# Side-chain swaps in a minibinder against an MmcQ/YjbR family protein

The target, an MmcQ/YjbR family DNA-binding protein from Faecalibaculum rodentium: MWKKFSNYAVFRHPENGKWFALLMEPTWEELHLPGEGKTEILEVKYPANLKQELGGIPGILPAYHMNRNNWISVLADGSVPEEIIRRVLETSWQLTEK

The starting design, a 72-residue minibinder: HLTYVERIKVMAAEYIFGYSIRMLKRARNNADELEKIKADAEKAMKKLGGSREVRALFQKFLDAYNRLIAQN

Predicted starting complex, target first:
Amino acid sequence: MWKKFSNYAVFRHPENGKWFALLMEPTWEELHLPGEGKTEILEVKYPANLKQELGGIPGILPAYHMNRNNWISVLADGSVPEEIIRRVLETSWQLTEK
Amino acid sequence: HLTYVERIKVMAAEYIFGYSIRMLKRARNNADELEKIKADAEKAMKKLGGSREVRALFQKFLDAYNRLIAQN
């Protein structure tokens, strides 16, 4: 169980209750990145065998407070193109729908 | 005008309520299934919170549900 954070959201599949995405507001320091204050991240399920497809995309990060083998973090501050956001959400949704 | 985070919430809601509409079509006239699908979607809407776009997606689901109930 991870610590309670203000301004977070969890997105669940409506039938099985499984989490497919969550939004969090960590500091840049908590992410071990340069910057001041808080940012926003989207965390999604992403299988280890597909992570190479995301290689080199700025703003794709190791998971924060979630299992790093099965989850990734994506900056939700506007720096990652919406197309990438939709791709990672789709992948996580389909994994959860099973 | 939506923030980037709010656009992400709308995208998540599209998956959630799109699924709910598909399940209505599969349930057809099974009243117990229709009520469960509606209850699940209502719980999801409550957790998502109330941007206009998320509410519009939920209203689209409710319209589909209400049409099925009216047809019996």

The site on the target combined strands (including Phe11, Phe20, Leu23 and Leu42), a helical stretch from Glu82 to Trp93, and loops carrying His13 to Glu15, Glu40 and Ala76 to Gly78. The binder lay against it mainly through its first helix, from Tyr4 to Arg22, with a few contacts from its second. Every structure and binding outcome here was predicted by computer, with a model scoring the interface, and none was measured.

Each step made one swap in the binder and compared the result with the baseline, the best design up to that point.

Step 1. R22F left predicted binding about level with the baseline. The binder's Arg22 had formed a salt bridge with the target's Glu97, whereas phenylalanine found no lasting partner. Elsewhere, binder Ile16 left target Pro14, binder Met23 settled against target Pro14 and Glu15, and binder Arg26 paired with that glutamate. The original bridge seemed dispensable, or else the new contacts made up for it. The baseline was unchanged.

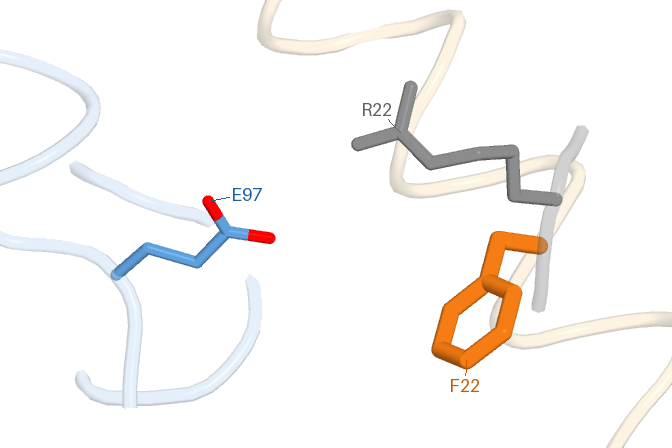
R22F and the target's Glu97, with the old side chain in gray, the new one in orange and the target in blue. Throughout, dashed lines are the polar contacts of just the one model drawn; the description keeps to bonds found in a majority of the models.

Step 2. R7Y scored below the baseline and was dropped. Tyrosine lay against the target's Glu82 and hydrogen-bonded to it and to Arg86, but gave up the salt bridge that arginine had made with Glu82. Binder Met11 also lost touch with Glu82, and binder Tyr15 lost its hydrogen bond to target Glu90. Neutral hydrogen bonds were apparently a poor substitute for a charge pair here.

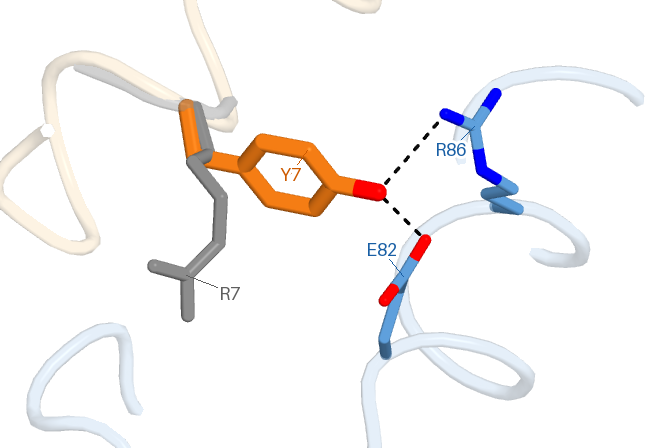
R7Y with Glu82 and Arg86 of the target.

Step 3. M11K was computed to be strongly unfavorable. Methionine had nestled among Glu82, Ile85, Arg86 and Leu89 on the target's helix, and with lysine the model could not place the binder reliably. The two side chains are similar in length, so the likelier problem was a positive charge pressed against nonpolar residues and close to an arginine. Met11 stayed.

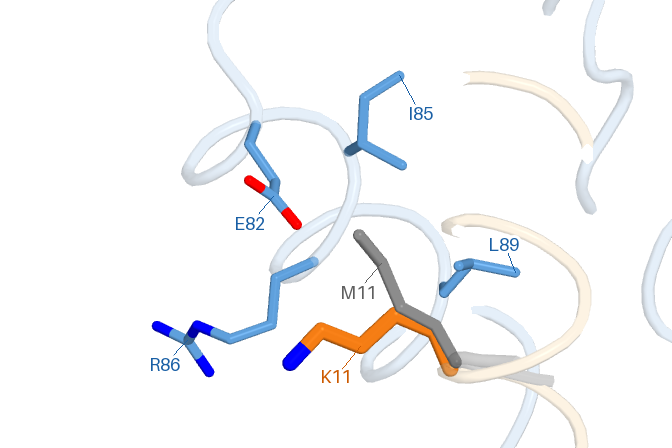
M11K beside the target's Glu82, Ile85, Arg86 and Leu89.

Step 4. I8L made no appreciable difference to the score. Isoleucine had reached the target's Leu23, Leu42, Ala76 and Ile85, while leucine kept only Leu23. Binder Tyr4 lost its backbone hydrogen bonds and its contact with target Ile85, and binder Tyr15 gained target Leu89. The contacts did not readily explain the tie, though a branched nonpolar residue of the same size was evidently tolerated. The baseline kept Ile8.

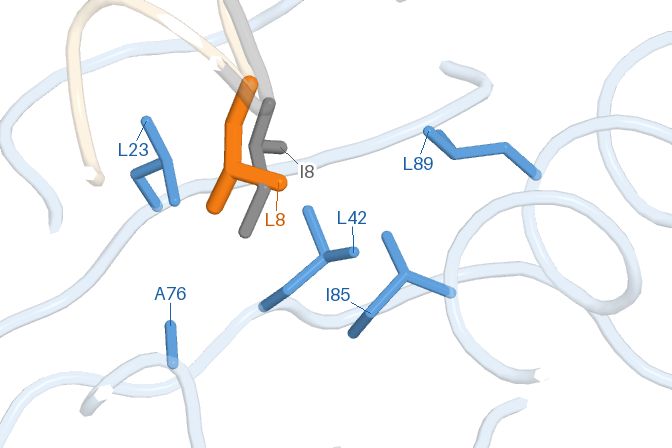
I8L among the target's Leu23, Leu42, Ala76, Ile85 and Leu89.

Step 5. The predicted effect of Y15D was sharply negative, and it was set aside. Tyrosine had rested on the target's Glu90 and Trp93 and hydrogen-bonded to Glu90. Aspartate still touched Trp93 but put a negative charge near that glutamate, and binder Tyr4 lost its bond to the backbone of target Glu82. Charge repulsion and reduced nonpolar cover probably both contributed.

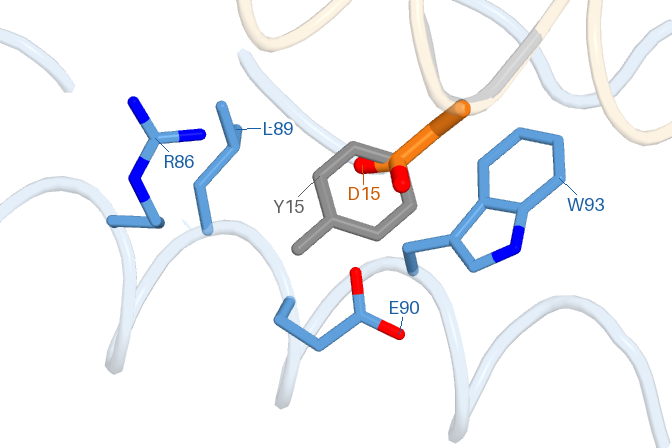
Y15D with the target's Arg86, Leu89, Glu90 and Trp93.

Step 6. I16L was far inferior by the score. Isoleucine had contacted the target's Pro14 and Phe20, but leucine held only the proline. Binder Tyr15 also lost its hydrogen bond to target Glu90, and binder Tyr19 left target His13. Because the swap preserved size and moved only a branch, the result suggested a spot sensitive to shape. Ile16 remained.

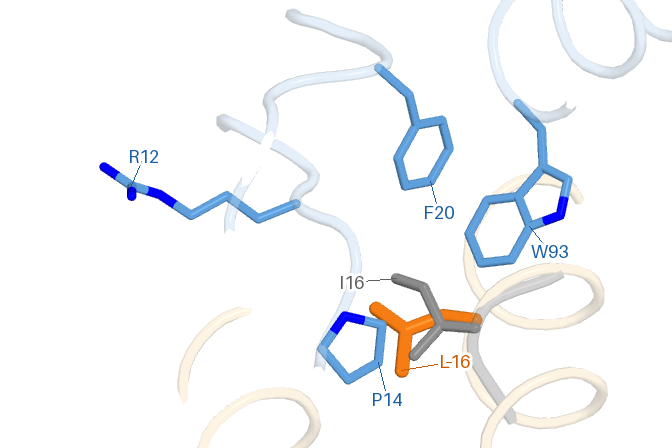
I16L near the target's Arg12, Pro14, Phe20 and Trp93.

Step 7. V5Y was computed to be unfavorable and was not kept. Tyrosine preserved valine's contact with the target's Glu40 and extended to target Leu23. However, binder Lys9 no longer reached Leu23, and binder Tyr4 lost its bond to the backbone of target Glu82. The larger ring may have won its new contact by crowding out a neighbor.

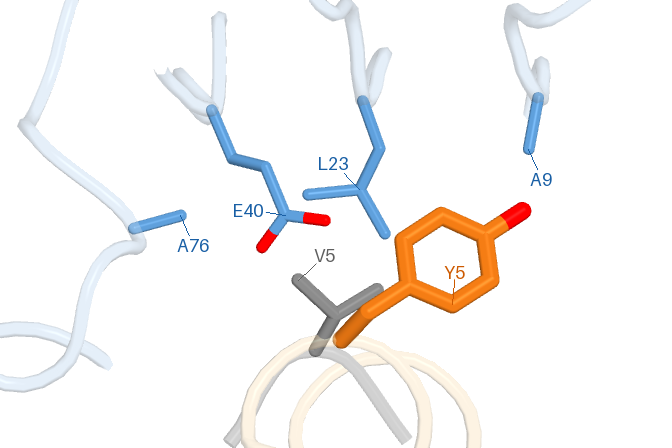
V5Y alongside the target's Ala9, Leu23, Glu40 and Ala76.

Step 8. I16A scored far below the baseline, which therefore stood. Where isoleucine had met the target's Pro14 and Phe20, the alanine variant yielded no trustworthy bound arrangement. Alanine generally suits a helix, so the loss more plausibly came from a methyl group being too small to fill this nonpolar space.

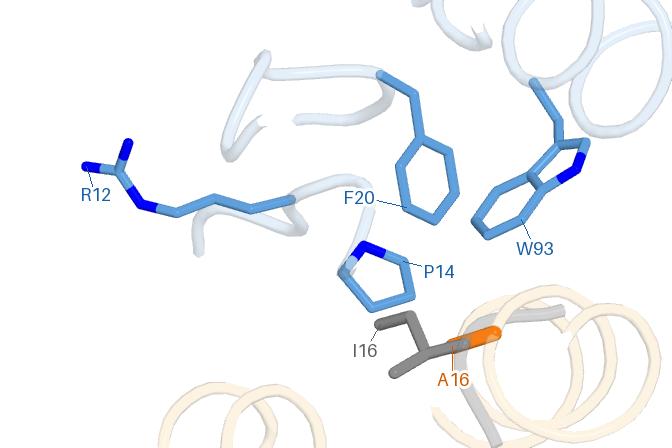
I16A with the target's Arg12, Pro14, Phe20 and Trp93.

Step 9. The predicted effect of Y19L was positive, and this variant became the baseline. Leucine retained tyrosine's contacts with the target's His13, Pro14 and Trp93 but released Glu15, hydrogen bond included. Binder Met23 now lay on target Pro14 and Glu15, and binder Arg26 formed a salt bridge with Glu15. Binder Lys9 left target Phe11, and the bridge from binder Arg22 to target Glu97 disappeared. The smaller residue may have let this end of the helix sit more comfortably. The new Met23 and Arg26 contacts were probably not the whole reason, since they had also appeared in step 1 without a gain.

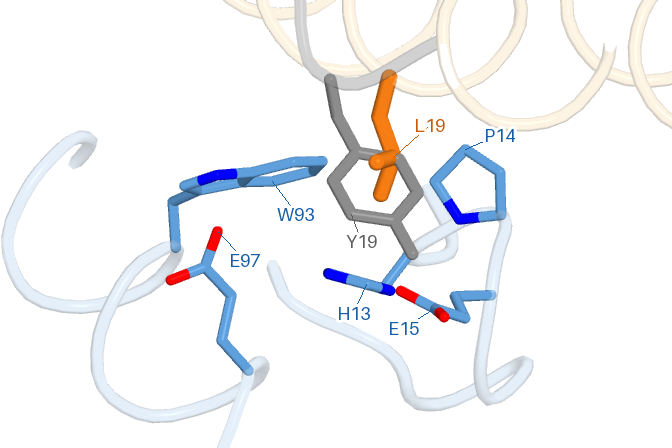
Y19L amid the target's His13, Pro14, Glu15, Trp93 and Glu97.

Step 10. I8M came out far below the new baseline and was discarded. In that baseline, isoleucine sat against the target's Leu42 and Ile85; with methionine, the binder's placement became uncertain. Leucine had been tolerated here in the starting design, so the patch may have preferred a compact, branched side chain to a long, flexible one.

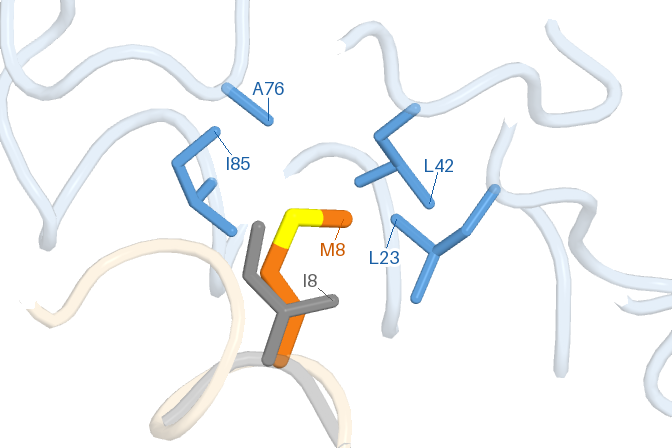
I8M laid onto the earlier design's pose, with the target's Leu23, Leu42, Ala76 and Ile85.

Step 11. For R26I, the predicted effect was strongly negative. The arginine's salt bridge with the target's Glu15 vanished, and isoleucine made no consistent contact in its place. Lys47, on the binder's second helix, also lost contact with target Phe11. With tyrosine gone from binder position 19, the long, charged Arg26 seemed to have become an important partner for Glu15, and it was retained.

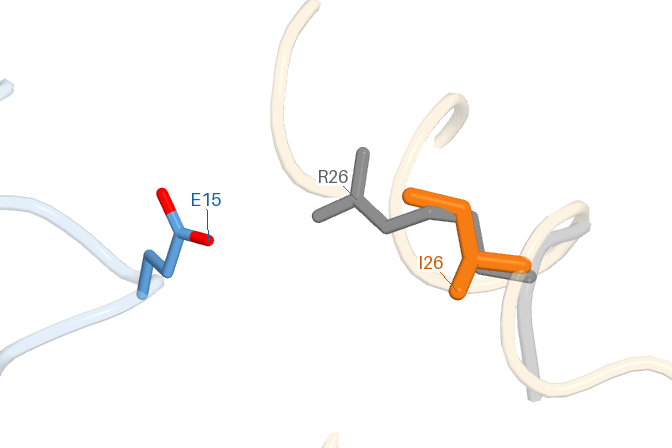
R26I and the target's Glu15.

Step 12. I16F was computed to be highly unfavorable, leaving the baseline as it was. Phenylalanine kept isoleucine's contact with the target's Pro14 but touched Arg12 instead of Phe20. The ring probably could not fit where isoleucine had, so extra bulk served no better than a shifted branch or a shorter side chain.

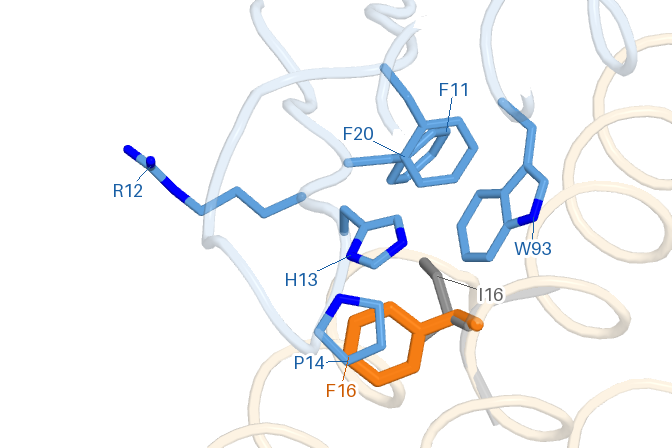
I16F with the target's Phe11, Arg12, His13, Pro14, Phe20 and Trp93.

Step 13. Y4N was superior by the score and joined Y19L in the baseline. Near the start of the binder's helix, tyrosine had lain against the target's Ala76, Gly78, Glu82 and Ile85 and hydrogen-bonded to the backbone of Val80 and Glu82. Asparagine exchanged all of this for a hydrogen bond to the backbone of target Asp77. A small amide may have suited the loop better than a bulky ring, although the contacts alone did not account for the gain.

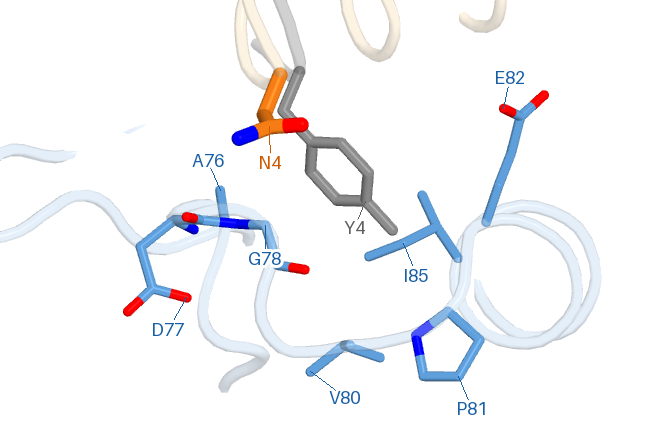
Y4N beside the target's Ala76, Asp77, Gly78, Val80, Pro81, Glu82 and Ile85.

Step 14. Y15L scored about the same as the baseline, so Tyr15 stayed. Leucine gave up the target's Glu90 and its hydrogen bond, kept Trp93 and added Leu89. Binder Ile16 traded target Phe11 for Trp93, and binder Leu19 left target His13. Taken with Y15D, this suggested that nonpolar cover without a negative charge mattered more than the hydrogen bond itself.

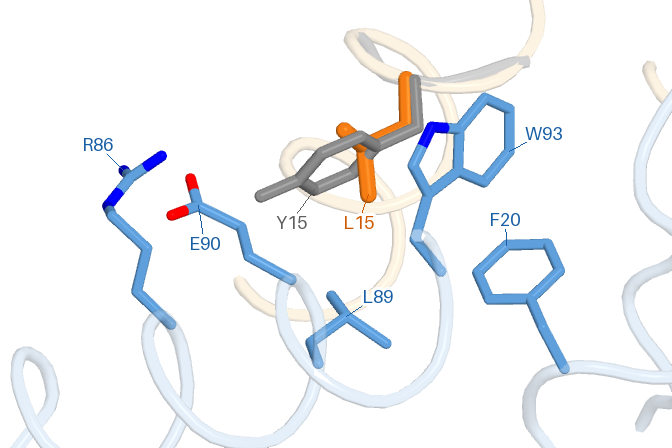
Y15L with the target's Phe20, Arg86, Leu89, Glu90 and Trp93.

Step 15. K9V was inferior by the score and was not carried forward. Lysine had lain against the target's Leu23, whereas valine touched Phe11. New contacts from binder Asn4 to target Asp77 and from binder Ala12 to target Phe20 did not compensate. Lysine's long hydrocarbon stem can act as a nonpolar surface, and valine may have lacked the reach to replace it.

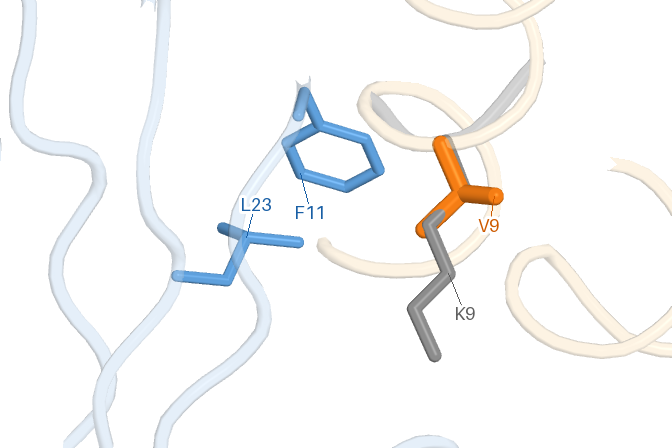
K9V with the target's Phe11 and Leu23.

Step 16. M23S had a large negative effect on predicted binding. Methionine had covered the target's Pro14 and Glu15, while serine offered only a hydrogen bond to Glu15. Binder Ala12 gained target Phe20, binder Leu19 shifted from target His13 to Glu15, and binder Ile16 lost target Phe11. A small polar group apparently could not replace methionine's fit against the loop, and Met23 was kept.

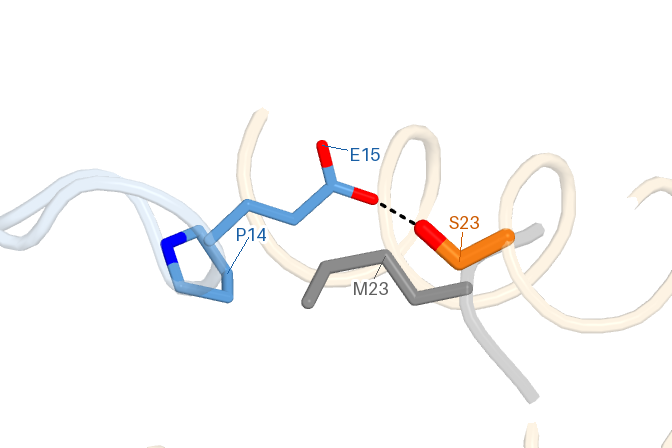
M23S next to the target's Pro14 and Glu15.

Step 17. K9N fell far below the baseline in score and was dropped. Lysine had reached the target's Leu23, but the asparagine variant produced no dependable model of the complex. Like valine, asparagine is shorter than lysine and less inclined to form a helix. It also offers little nonpolar surface, which might explain the larger penalty.

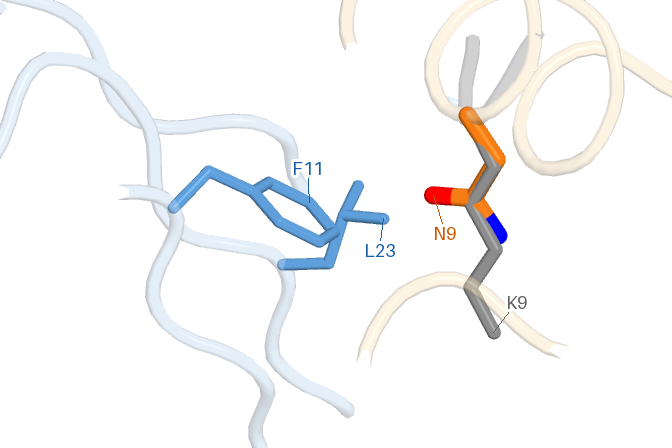
K9N laid onto the earlier design's pose, with the target's Phe11 and Leu23.

Step 18. By the score, I16G was greatly inferior, and the baseline held. Isoleucine had been seated against the target's Phe11, Pro14 and Phe20, whereas glycine only grazed Pro14 and Trp93. Removing the side chain probably left a gap and may also have loosened the helix. Like the other replacements at this position, glycine lacked the contact with target Phe20 that isoleucine could be seen to make.

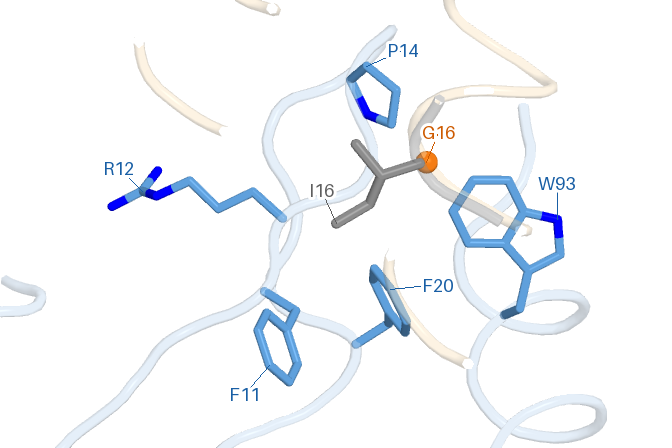
I16G with the target's Phe11, Arg12, Pro14, Phe20 and Trp93.

Step 19. M23F was computed to be very unfavorable and was not adopted. Phenylalanine touched the same target residues as methionine, Pro14 and Glu15, but the losses lay further along the helix. Binder Arg7 lost its salt bridge to target Glu82, binder Tyr15 its hydrogen bond to target Glu90, and binder Ile16 its contact with target Phe11. The rigid ring may have nudged the helix out of place. Together with M23S, this pointed to a need for both nonpolar bulk and flexibility.

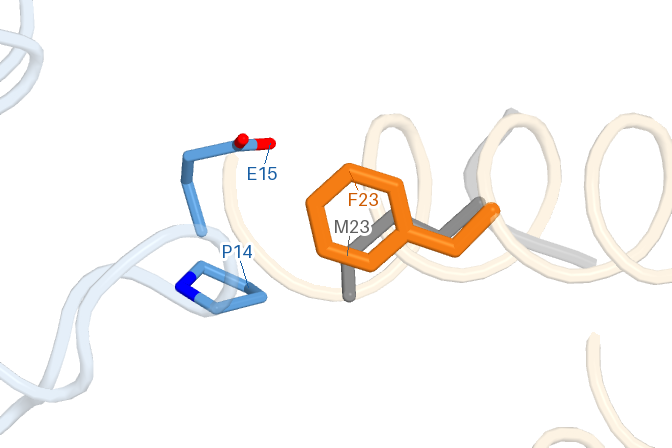
M23F against the target's Pro14 and Glu15.

The best design overall was Y4N/Y19L, which scored far above the starting design and had a confidently predicted interface.

Its sequence: HLTNVERIKVMAAEYIFGLSIRMLKRARNNADELEKIKADAEKAMKKLGGSREVRALFQKFLDAYNRLIAQN

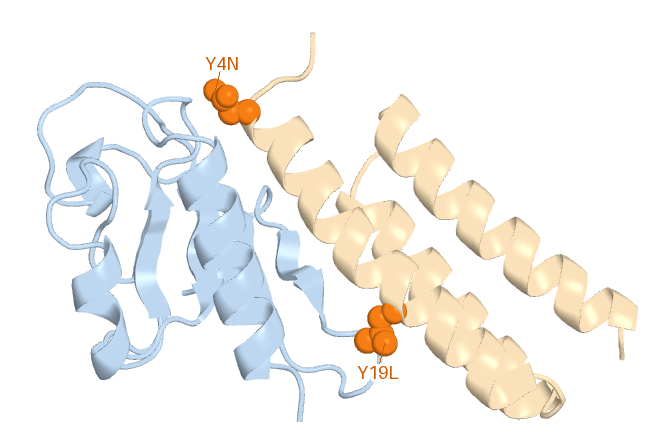
The whole final complex, with the target in pale blue, the binder in pale orange and the side chains that differ from the start as orange spheres.

For this target, the predictions favored a helix with a closely fitted nonpolar face. Binder position 16 needed isoleucine against target Phe11, Pro14 and Phe20, with smaller, larger and differently branched residues all scoring far lower. Position 8 accepted isoleucine or leucine by the target's strands and Ile85, but not methionine. Methionine was preferred to lysine at position 11, against target Ile85 and Leu89, and to serine or phenylalanine at position 23, over the Pro14 loop. Position 15 took tyrosine or leucine against target Trp93, and position 9 favored lysine's long stem by target Leu23.

Around that face, the predictions favored arginine at binder positions 7 and 26, paired with target Glu82 and Glu15, while the bridge from position 22 appeared optional. Smaller residues outscored tyrosine at positions 4 (asparagine), 5 (valine) and 19 (leucine). The changes to avoid, by these predictions, were a charge at position 11, an acid facing target Glu90, shorter side chains at positions 9, 16 and 23, and aromatic rings at positions 5, 7, 16 and 23.